Side-chain changes in a nanobody modelled against an SRPBCC protein

The target is an SRPBCC domain-containing protein from Mycolicibacterium.

Target sequence: MYGLSPGQSTESQSIQIDSSAEVVWDLLTTIADIGGWYDDWDNVEHDESDQRCLGPGVGFRLVRDRRGRIETARCVVAVFDPPHRLGWIEDGPHGRTVSVDFHLEANPAGGTVLTLGKSF

Starting nanobody, numbered sequentially along the chain: QVQLQESGGGLVQAGGSLRLSCTTSGLRRSPFTLSWFRQAPGEEREFVGAIGIHSGSADYADSVKGRFTISRDNAKNTFYLQMNSLKTEDTAVYYCAAGVLRISGEPELKDYWGQGTQVTVSS

Computed backbone of the complex, before any changes:
């Protein structure tokens, strides 16, 4: 490992959710809902109006309005292992690419631990 | 501005059935999970079950599995807990709860609770 880049950042945060991994998976993978919970995005756009859920290789766009400036991020699902792992590559505004990864693990005390990882 | 309201509780004999309702408001744009919990006097709050709001997939605590069913009326923002084959140990205050997830830098979960409805199962 060459120690080239402290800027090769990996961020990982976890949260407890009082629902099973399957129920949490339903929330994370419903395309219409992503813009309501994920980051500071306003809406989601999808090419196929009948597709309701994410799947392998599914593409979608995140959209927001920054004081009249429309910004988009193009996303493609890269990891899809229900109900445990979901990941996508996010090509955001200003040429920024982010790898986003979600892990769902059952909590022995009940519910699910959701872990979000991002790599820049 | 998010509100959850339970209804349908009451007194029922063991072996009987009861259906609780949870009406939600203020969640129109917010994705959420919906769960049922219960709390008997002097005990910790206990998970009963949860439902995926779009898939309809549901999960249940072992103590109620096979007897309780969670369902949804998509048109009315209303969720139900159908309780069959009730036992005296099911006596508790039942709560519905919504977990609203936001990830804006840090993940945050905001739980919203109803006021509870009493279920009493007599022998």
């Amino acid at each position: 490992m060459y120690g080239l880049s402290p800027g090769q950042s990996t961020e990982s945060q976890s949260i407890q959710i009082d629902s099973s991994a399957e129920v949490v998976w339903d929330l994370l993978t419903t395309i219409a809902d992503i813009g309501g919970w994920y980051d500071d995005w306003d809406n989601v756009e999808h090419d196929e109006s009948d597709q309701r859920c994410l799947g392998p290789g599914v593409g979608f766009r995140l959209v927001r309005d920054r004081r009249g400036r429309i910004e988009t991020a193009r996303c493609v699902v890269a990891v899809f292992d229900p109900p445990h792992r979901l990941g996508w590559i996010e090509d955001g505004p200003h040429g920024r690419t982010v790898s986003v990864d979600f892990h769902l693990e059952a909590n022995p005390a009940g519910g699910t631990v959701l872990t979000l990882g991002k790599s820049f | 501005q998010v509100q959850l309201q339970e209804s349908g509780g009451g007194l029922v004999q063991a072996g009987g059935s009861l259906r609780l309702s949870c009406t939600t408001s203020g969640l129109r744009r917010s994705p959420f999970t919906l769960s049922w919990f219960r709390q008997a006097p002097g005990e910790e709050r206990e998970f009963v079950g949860a439902i995926g709001i779009h898939s309809g997939s549901a999960d249940y605590a072992d103590s109620v599995k096979g007897r309780f069913t969670i369902s949804r009326d998509n048109a009315k923002n209303t969720f139900y807990l159908q309780m069959n084959s009730l036992k005296t140990e099911d006596t508790a205050v039942y709560y519905c709860a919504a977990g609203v997830l936001r990830i804006s830098g840090e993940p945050e979960l905001k739980d919203y609770w109803g006021q509870g409805t009493q279920v009493t199962v007599s022998s």

All structures and outcomes described here come from computation, and none has been measured in the laboratory.

The first design carries p.Ser55Tyr in CDR2, a change that is expected to hurt relative to the starting nanobody, the initial reference. Binder Ser55 hydrogen-bonds to target Asp26 through both backbone and side chain, whereas the variant cannot be placed reliably on the target. The large ring may be hard to accommodate so close to the helix.

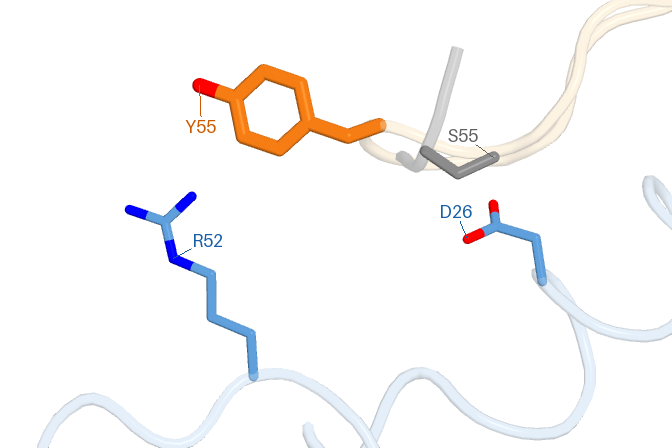
The p.Ser55Tyr change near target Asp26 and Arg52, with the old side chain gray, the new one orange and target residues blue. The close-ups each come from a single predicted structure, whose polar contacts are dashed; the discussion ignores those that don't recur across predictions.

With p.Arg29Pro and p.Thr33Asn in CDR1, p.Asp59Tyr in CDR2 and p.Leu109Asn in CDR3, the modelled interface deteriorates. In the reference, binder Thr33 rests against target Val23, binder Asp59 against target Ser20, and binder Leu109 against target Ile15 and Ile17; binder Arg29 has no consistent partner. The variant's binding mode is uncertain. A polar amide facing the isoleucines is a plausible liability, but the four effects cannot be separated.

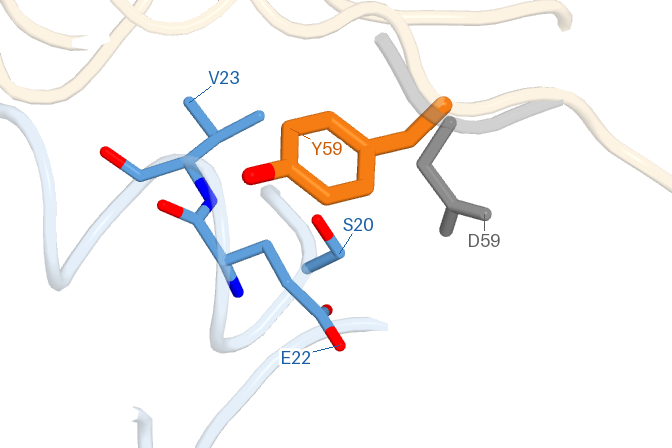
The p.Asp59Tyr change near target Ser20, Glu22 and Val23, with the variant superimposed on the earlier pose.

Combining p.Ala50Thr, p.Ser57Asn and p.Asp59Ala in CDR2 with p.Ile103Ser in CDR3 is expected to hurt. The original CDR2 residues lie by target Ser19, Val23 and Ser20, respectively. Binder Ile103 pairs its backbone with those of target Trp37 and Asp39 and sets its side chain against target Trp37 and Leu116. No dependable arrangement emerges for the variant, perhaps in part because serine cannot supply that nonpolar surface.

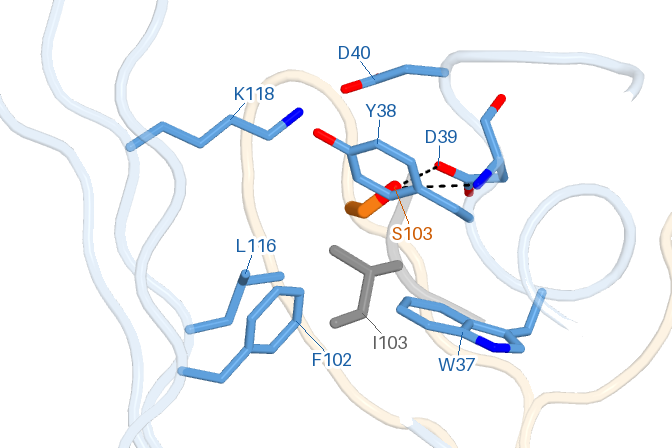
The p.Ile103Ser change among target residues including Trp37, Tyr38, Asp39 and Leu116.

The single CDR3 change p.Leu101Val makes the modelled interface deteriorate. Binder Leu101 reaches target Leu27 on a helix and Leu114 on a strand, while the valine variant has no well-defined position. Valine is also hydrophobic but is shorter and branches closer to the backbone, so reach or shape probably matters here. The starting nanobody remains the reference.

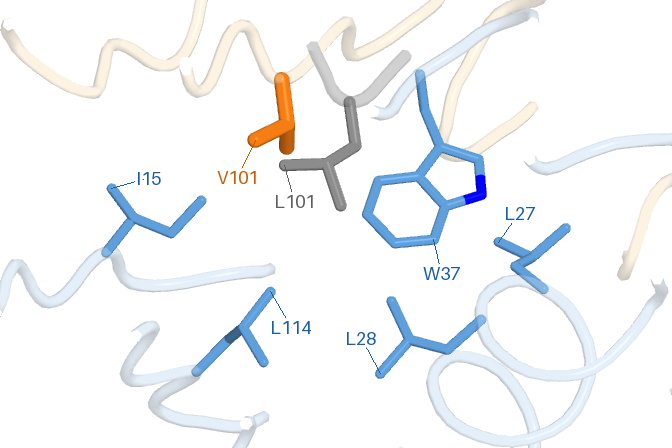
The p.Leu101Val change with target Ile15, Leu27, Leu28, Trp37 and Leu114.

The next design combines p.Ser55Thr and p.Ser57Arg in CDR2 with p.Ile103Val and p.Leu109Tyr in CDR3, and the modelled interface improves. Where binder Ser57 only grazes target Val23, arginine lies along target Glu22 and Asp26 and forms a salt bridge with the latter, a good match for this acidic helix face. Binder Val103 keeps the backbone pairing and nonpolar contacts of isoleucine and adds target Tyr38, while binder Tyr109 still covers target Ile15 and Ile17.

Nearby, binder Leu101, Arg102 and Pro107 gain contacts with target Trp37, Asp39 and Leu116, respectively. Together these gains appear to outweigh the loss of hydrogen bonds from binder positions 54 and 55 to target Asp26, although no single change can be credited. This design becomes the reference.

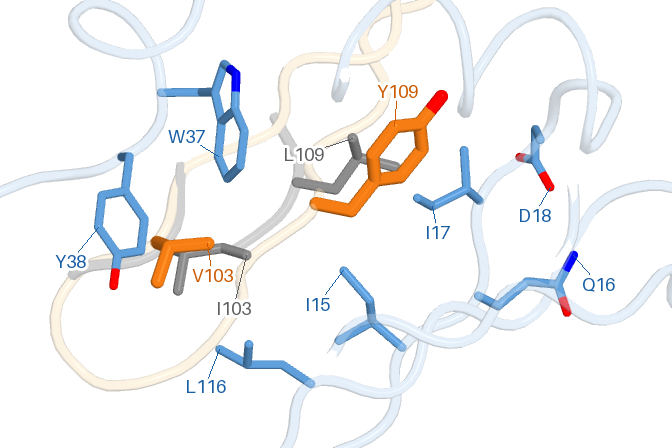
The p.Ile103Val and p.Leu109Tyr changes with target Ile15 to Asp18, Trp37, Tyr38 and Leu116.

In CDR2, p.Gly52Ala is expected to help. Binder Gly52 makes only marginal contact with target Val23, whereas alanine sits against both Val23 and Asp26 of the target. The added methyl group probably fills a small gap beside the helix and may also stiffen the loop. The change is carried forward.

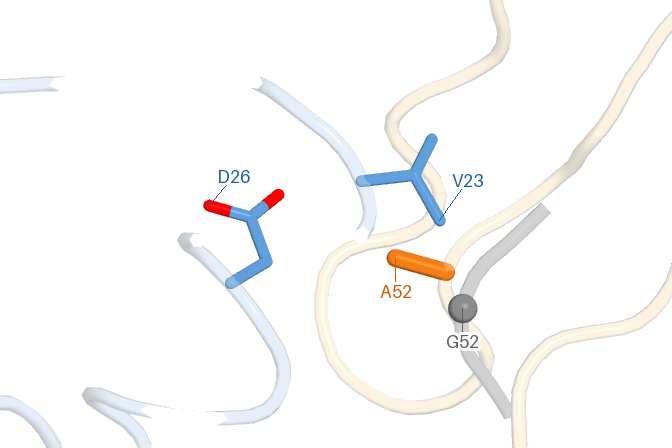
The p.Gly52Ala change beside target Val23 and Asp26.

When p.Tyr109Leu returns this CDR3 position to its starting residue, the modelled interface deteriorates sharply. Both side chains touch target Ile17 in this background, so the contacts do not explain the difference. The comparison does isolate a predicted preference for tyrosine, whose broad ring may cover the target strand more fully. The reference keeps Tyr109.

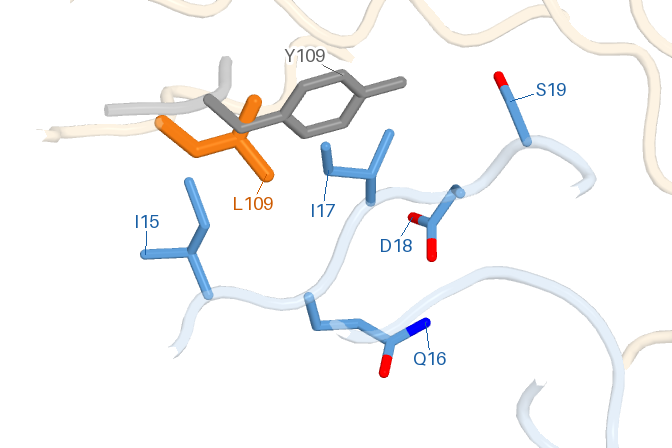
The p.Tyr109Leu change along target Ile15 to Ser19.

A design with p.Phe32Leu in CDR1 and p.Ser104Ile and p.Tyr109His in CDR3 is expected to hurt considerably. In the reference, binder Phe32 brushes target Leu27, binder Ser104 brushes target Asp39 and Asp40, and binder Tyr109 rests on target Ile17. The variant's placement is too uncertain to assign new contacts. Losing tyrosine may contribute, as in the preceding design, but so may either accompanying change.

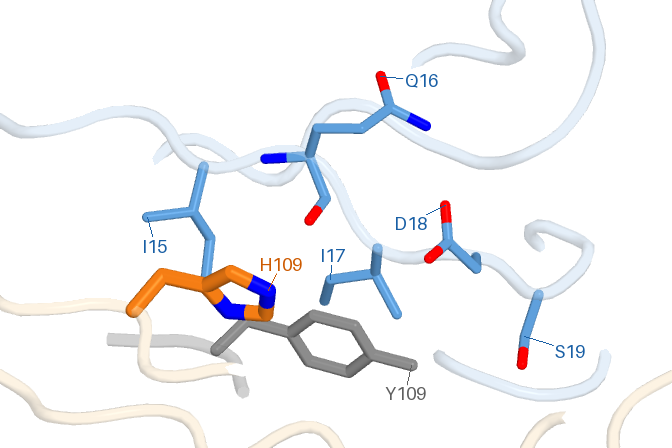
The p.Tyr109His change along target Ile15 to Ser19.

With p.Arg102Asn alone, in CDR3, the modelled interface deteriorates markedly. Binder Arg102 forms a salt bridge with target Asp39, and the asparagine variant finds no convincing orientation. A short, neutral amide cannot reproduce that pairing, which suggests that this acidic target loop favors a long, positively charged partner. The reference is unchanged.

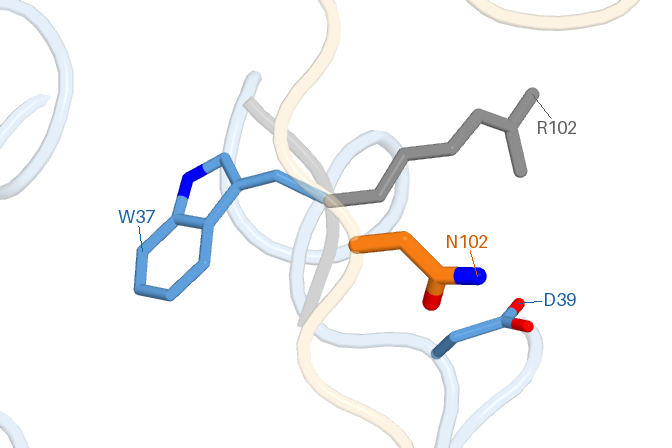
The p.Arg102Asn change near target Trp37 and Asp39.

The CDR1 change p.Pro31Val is expected to help. Binder Pro31 touches target Leu27, Asp33, Gly36 and Trp37, yet valine has no persistent contact at all. Its neighbors engage instead: binder Arg29 meets target Gly36, and binder Phe32 settles against target Val23 and Leu27. Contacts from binder Thr33, His54 and Arg57 to target Val23, Thr30 and Asp26, respectively, loosen. Removing the proline ring may free the loop to present Phe32 more effectively, making the benefit indirect. This design is the new reference.

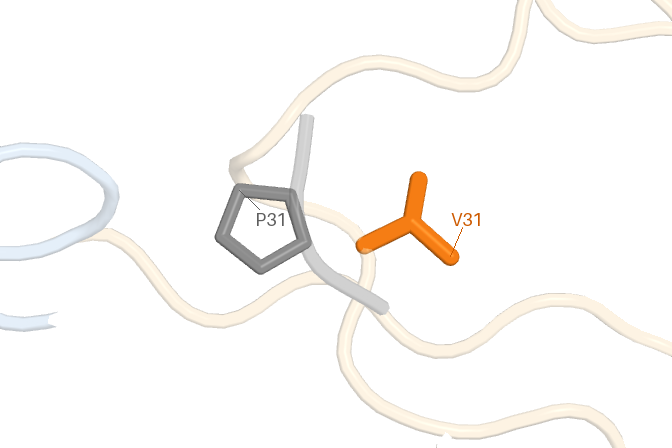
The p.Pro31Val change, with the old binder superimposed on the new pose and no target residue close enough to draw.

Together, p.Thr33Ala in CDR1, p.His54Ser in CDR2 and p.Glu106Gly in CDR3 improve the modelled interface. Binder position 33 stays at the fringe of target Ser19 and Val23, while the contacts of binder position 54 with target Asp33 and of position 106 with target Gln13 become faint. The gains again lie elsewhere: binder Phe32 extends to target Ser19 and Val24, and binder Val103 closes against target Leu116, although binder Arg57 leaves target Val23. Smaller surrounding residues may let the hydrophobic ones seat better, but their individual roles are unresolved. All three changes enter the reference.

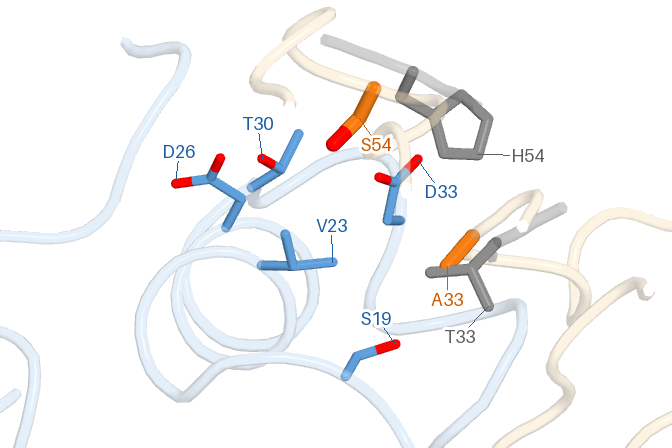
The p.His54Ser and p.Thr33Ala changes with target Ser19, Val23, Asp26, Thr30 and Asp33.

The combination of p.Ser35His in CDR1, p.Thr55Asn in CDR2, and p.Gly105Glu and p.Tyr109Met in CDR3 is expected to hurt substantially. Binder Ser35 has no stable partner in the reference, while histidine hydrogen-bonds to target Ser19 and the backbone of target Asp18. Binder Asn55 keeps a hydrogen bond to target Asp26 but fits less closely, and binder Met109 retains target Ile17 while exchanging Asp18 for Ile15.

Binder Glu105 loses glycine's backbone hydrogen bond to target Asp40 and brings negative charge toward an acidic loop. The backbone of binder Ser104 gains a bond to target Lys118, but binder Phe32 and Val103 withdraw from target Val24 and Leu116, respectively. The new polar contacts apparently fail to offset these losses, and the design is not kept.

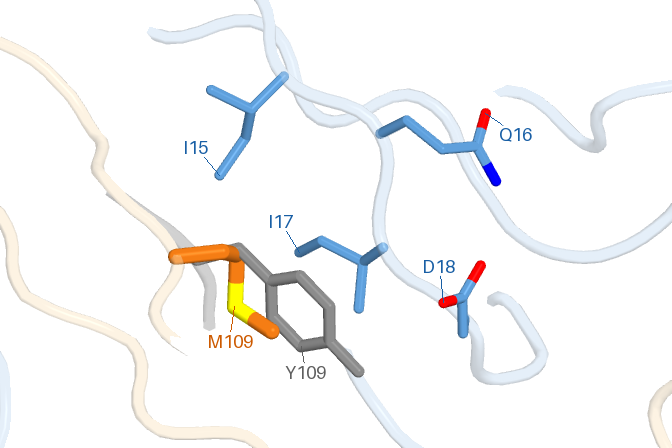
The p.Tyr109Met change beside target Ile15 to Asp18.

With p.Ala50Ser, p.Thr55Tyr and p.Arg57His in CDR2 and p.Leu101Ile in CDR3, the modelled interface deteriorates greatly. Binder position 50 goes from no regular contact to a glancing one with target Val23. Binder Tyr55 spreads over target Asp26, Thr30 and Arg52, and binder His57 stays against target Glu22, but the hydrogen bond and salt bridge to target Asp26 both disappear. Binder Ile101 keeps target Leu27 and trades Leu114 for Ile17 and Val24. Either the lost polar pairing or the shifted hydrophobic contact could be responsible, and the reference stands.

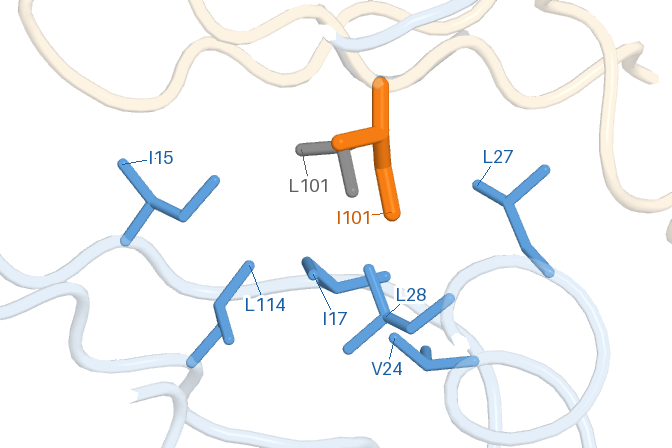
The p.Leu101Ile change among target residues including Ile17, Val24, Leu27 and Leu114.

On its own, p.Ser35Asp in CDR1 is expected to hurt a great deal. Aspartate adds a hydrogen bond to target Ser19 where serine has no lasting contact, so the contacts alone do not account for the result. Repulsion from nearby target Asp18, or the cost of shielding a carboxylate from water, may exceed the value of that bond. Serine is retained.

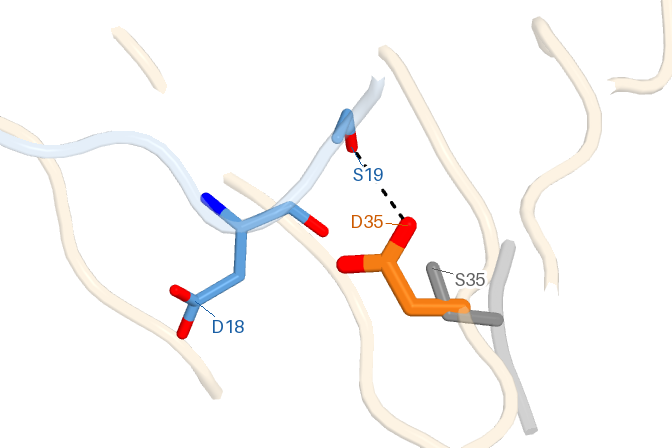
The p.Ser35Asp change near target Asp18 and Ser19.

A design carrying p.Ser30Thr in CDR1, p.Thr55Lys in CDR2, and p.Gly105Gln and p.Tyr109Arg in CDR3 makes the modelled interface deteriorate strongly. Binder position 30 skims target Gly36 as before. Binder Lys55 replaces a hydrogen bond to target Asp26 with a salt bridge. Binder Arg109 stays on target Ile17, bonds to the backbone of target Gln16 and forms a salt bridge with target Asp18.

However, binder Gln105 loses the backbone bond to target Asp40. As in the design containing Glu105, binder Ser104 bonds to target Lys118 while binder Phe32 and Val103 lose target Val24 and Leu116. Both designs replace binder Thr55, Gly105 and Tyr109, so the shared pattern suggests a shift in seating without identifying its cause.

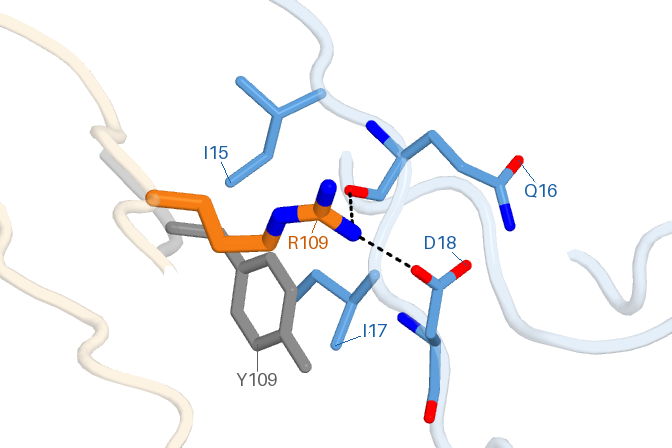
The p.Tyr109Arg change beside target Ile15 to Asp18.

The best design overall is the eleventh, which carries p.Pro31Val, p.Thr33Ala, p.Gly52Ala, p.His54Ser, p.Ser55Thr, p.Ser57Arg, p.Ile103Val, p.Glu106Gly and p.Leu109Tyr. Its modelled interface improves greatly on that of the starting nanobody and is predicted with confidence.

Final sequence: QVQLQESGGGLVQAGGSLRLSCTTSGLRRSVFALSWFRQAPGEEREFVGAIAISTGRADYADSVKGRFTISRDNAKNTFYLQMNSLKTEDTAVYYCAAGVLRVSGGPEYKDYWGQGTQVTVSS

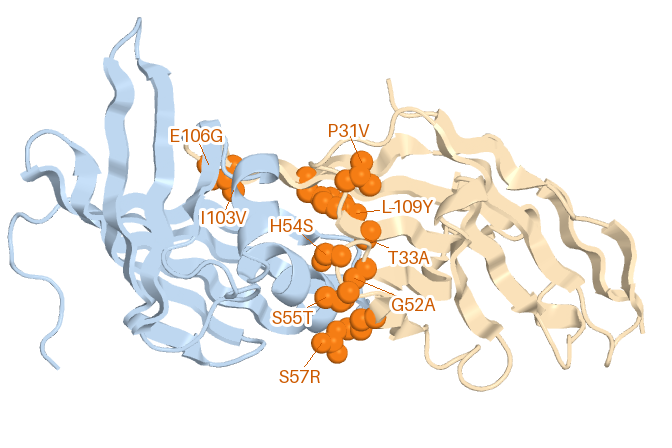
The whole final complex, with the target pale blue, the binder pale orange and side chains that differ from the start as orange spheres.

The predictions favor a binder that covers the target's hydrophobic helix and strand surfaces and pairs with the acidic residues around them. Binder Phe32 supplies an aromatic ring for target Val23, Val24 and Leu27, and binder Leu101 spans target Leu27 and Leu114. Binder Val103 fits a compact nonpolar side chain against target Trp37, Tyr38 and Leu116 while pairing its backbone with target Trp37 and Asp39. Along the target segment from Gln13 to Asp18, binder Pro107 and Tyr109 provide cover, with tyrosine clearly preferred to leucine. On the polar side, binder Thr55 and Arg57 offer a hydroxyl and a positive charge to target Asp26, binder Arg102 pairs with target Asp39, and the backbone of binder Gly105 bonds to target Asp40.

Elsewhere in the binder, the predictions favor alanine over glycine at 52, valine over proline at 31 and, as a group, small residues at 33, 54 and 106. They disfavor shortening Leu101, replacing Arg102 with a short neutral residue, placing an acid at 35 and putting tyrosine at 55. Additional hydrogen bonds or salt bridges are not expected to help when they come at the expense of the hydrophobic fit.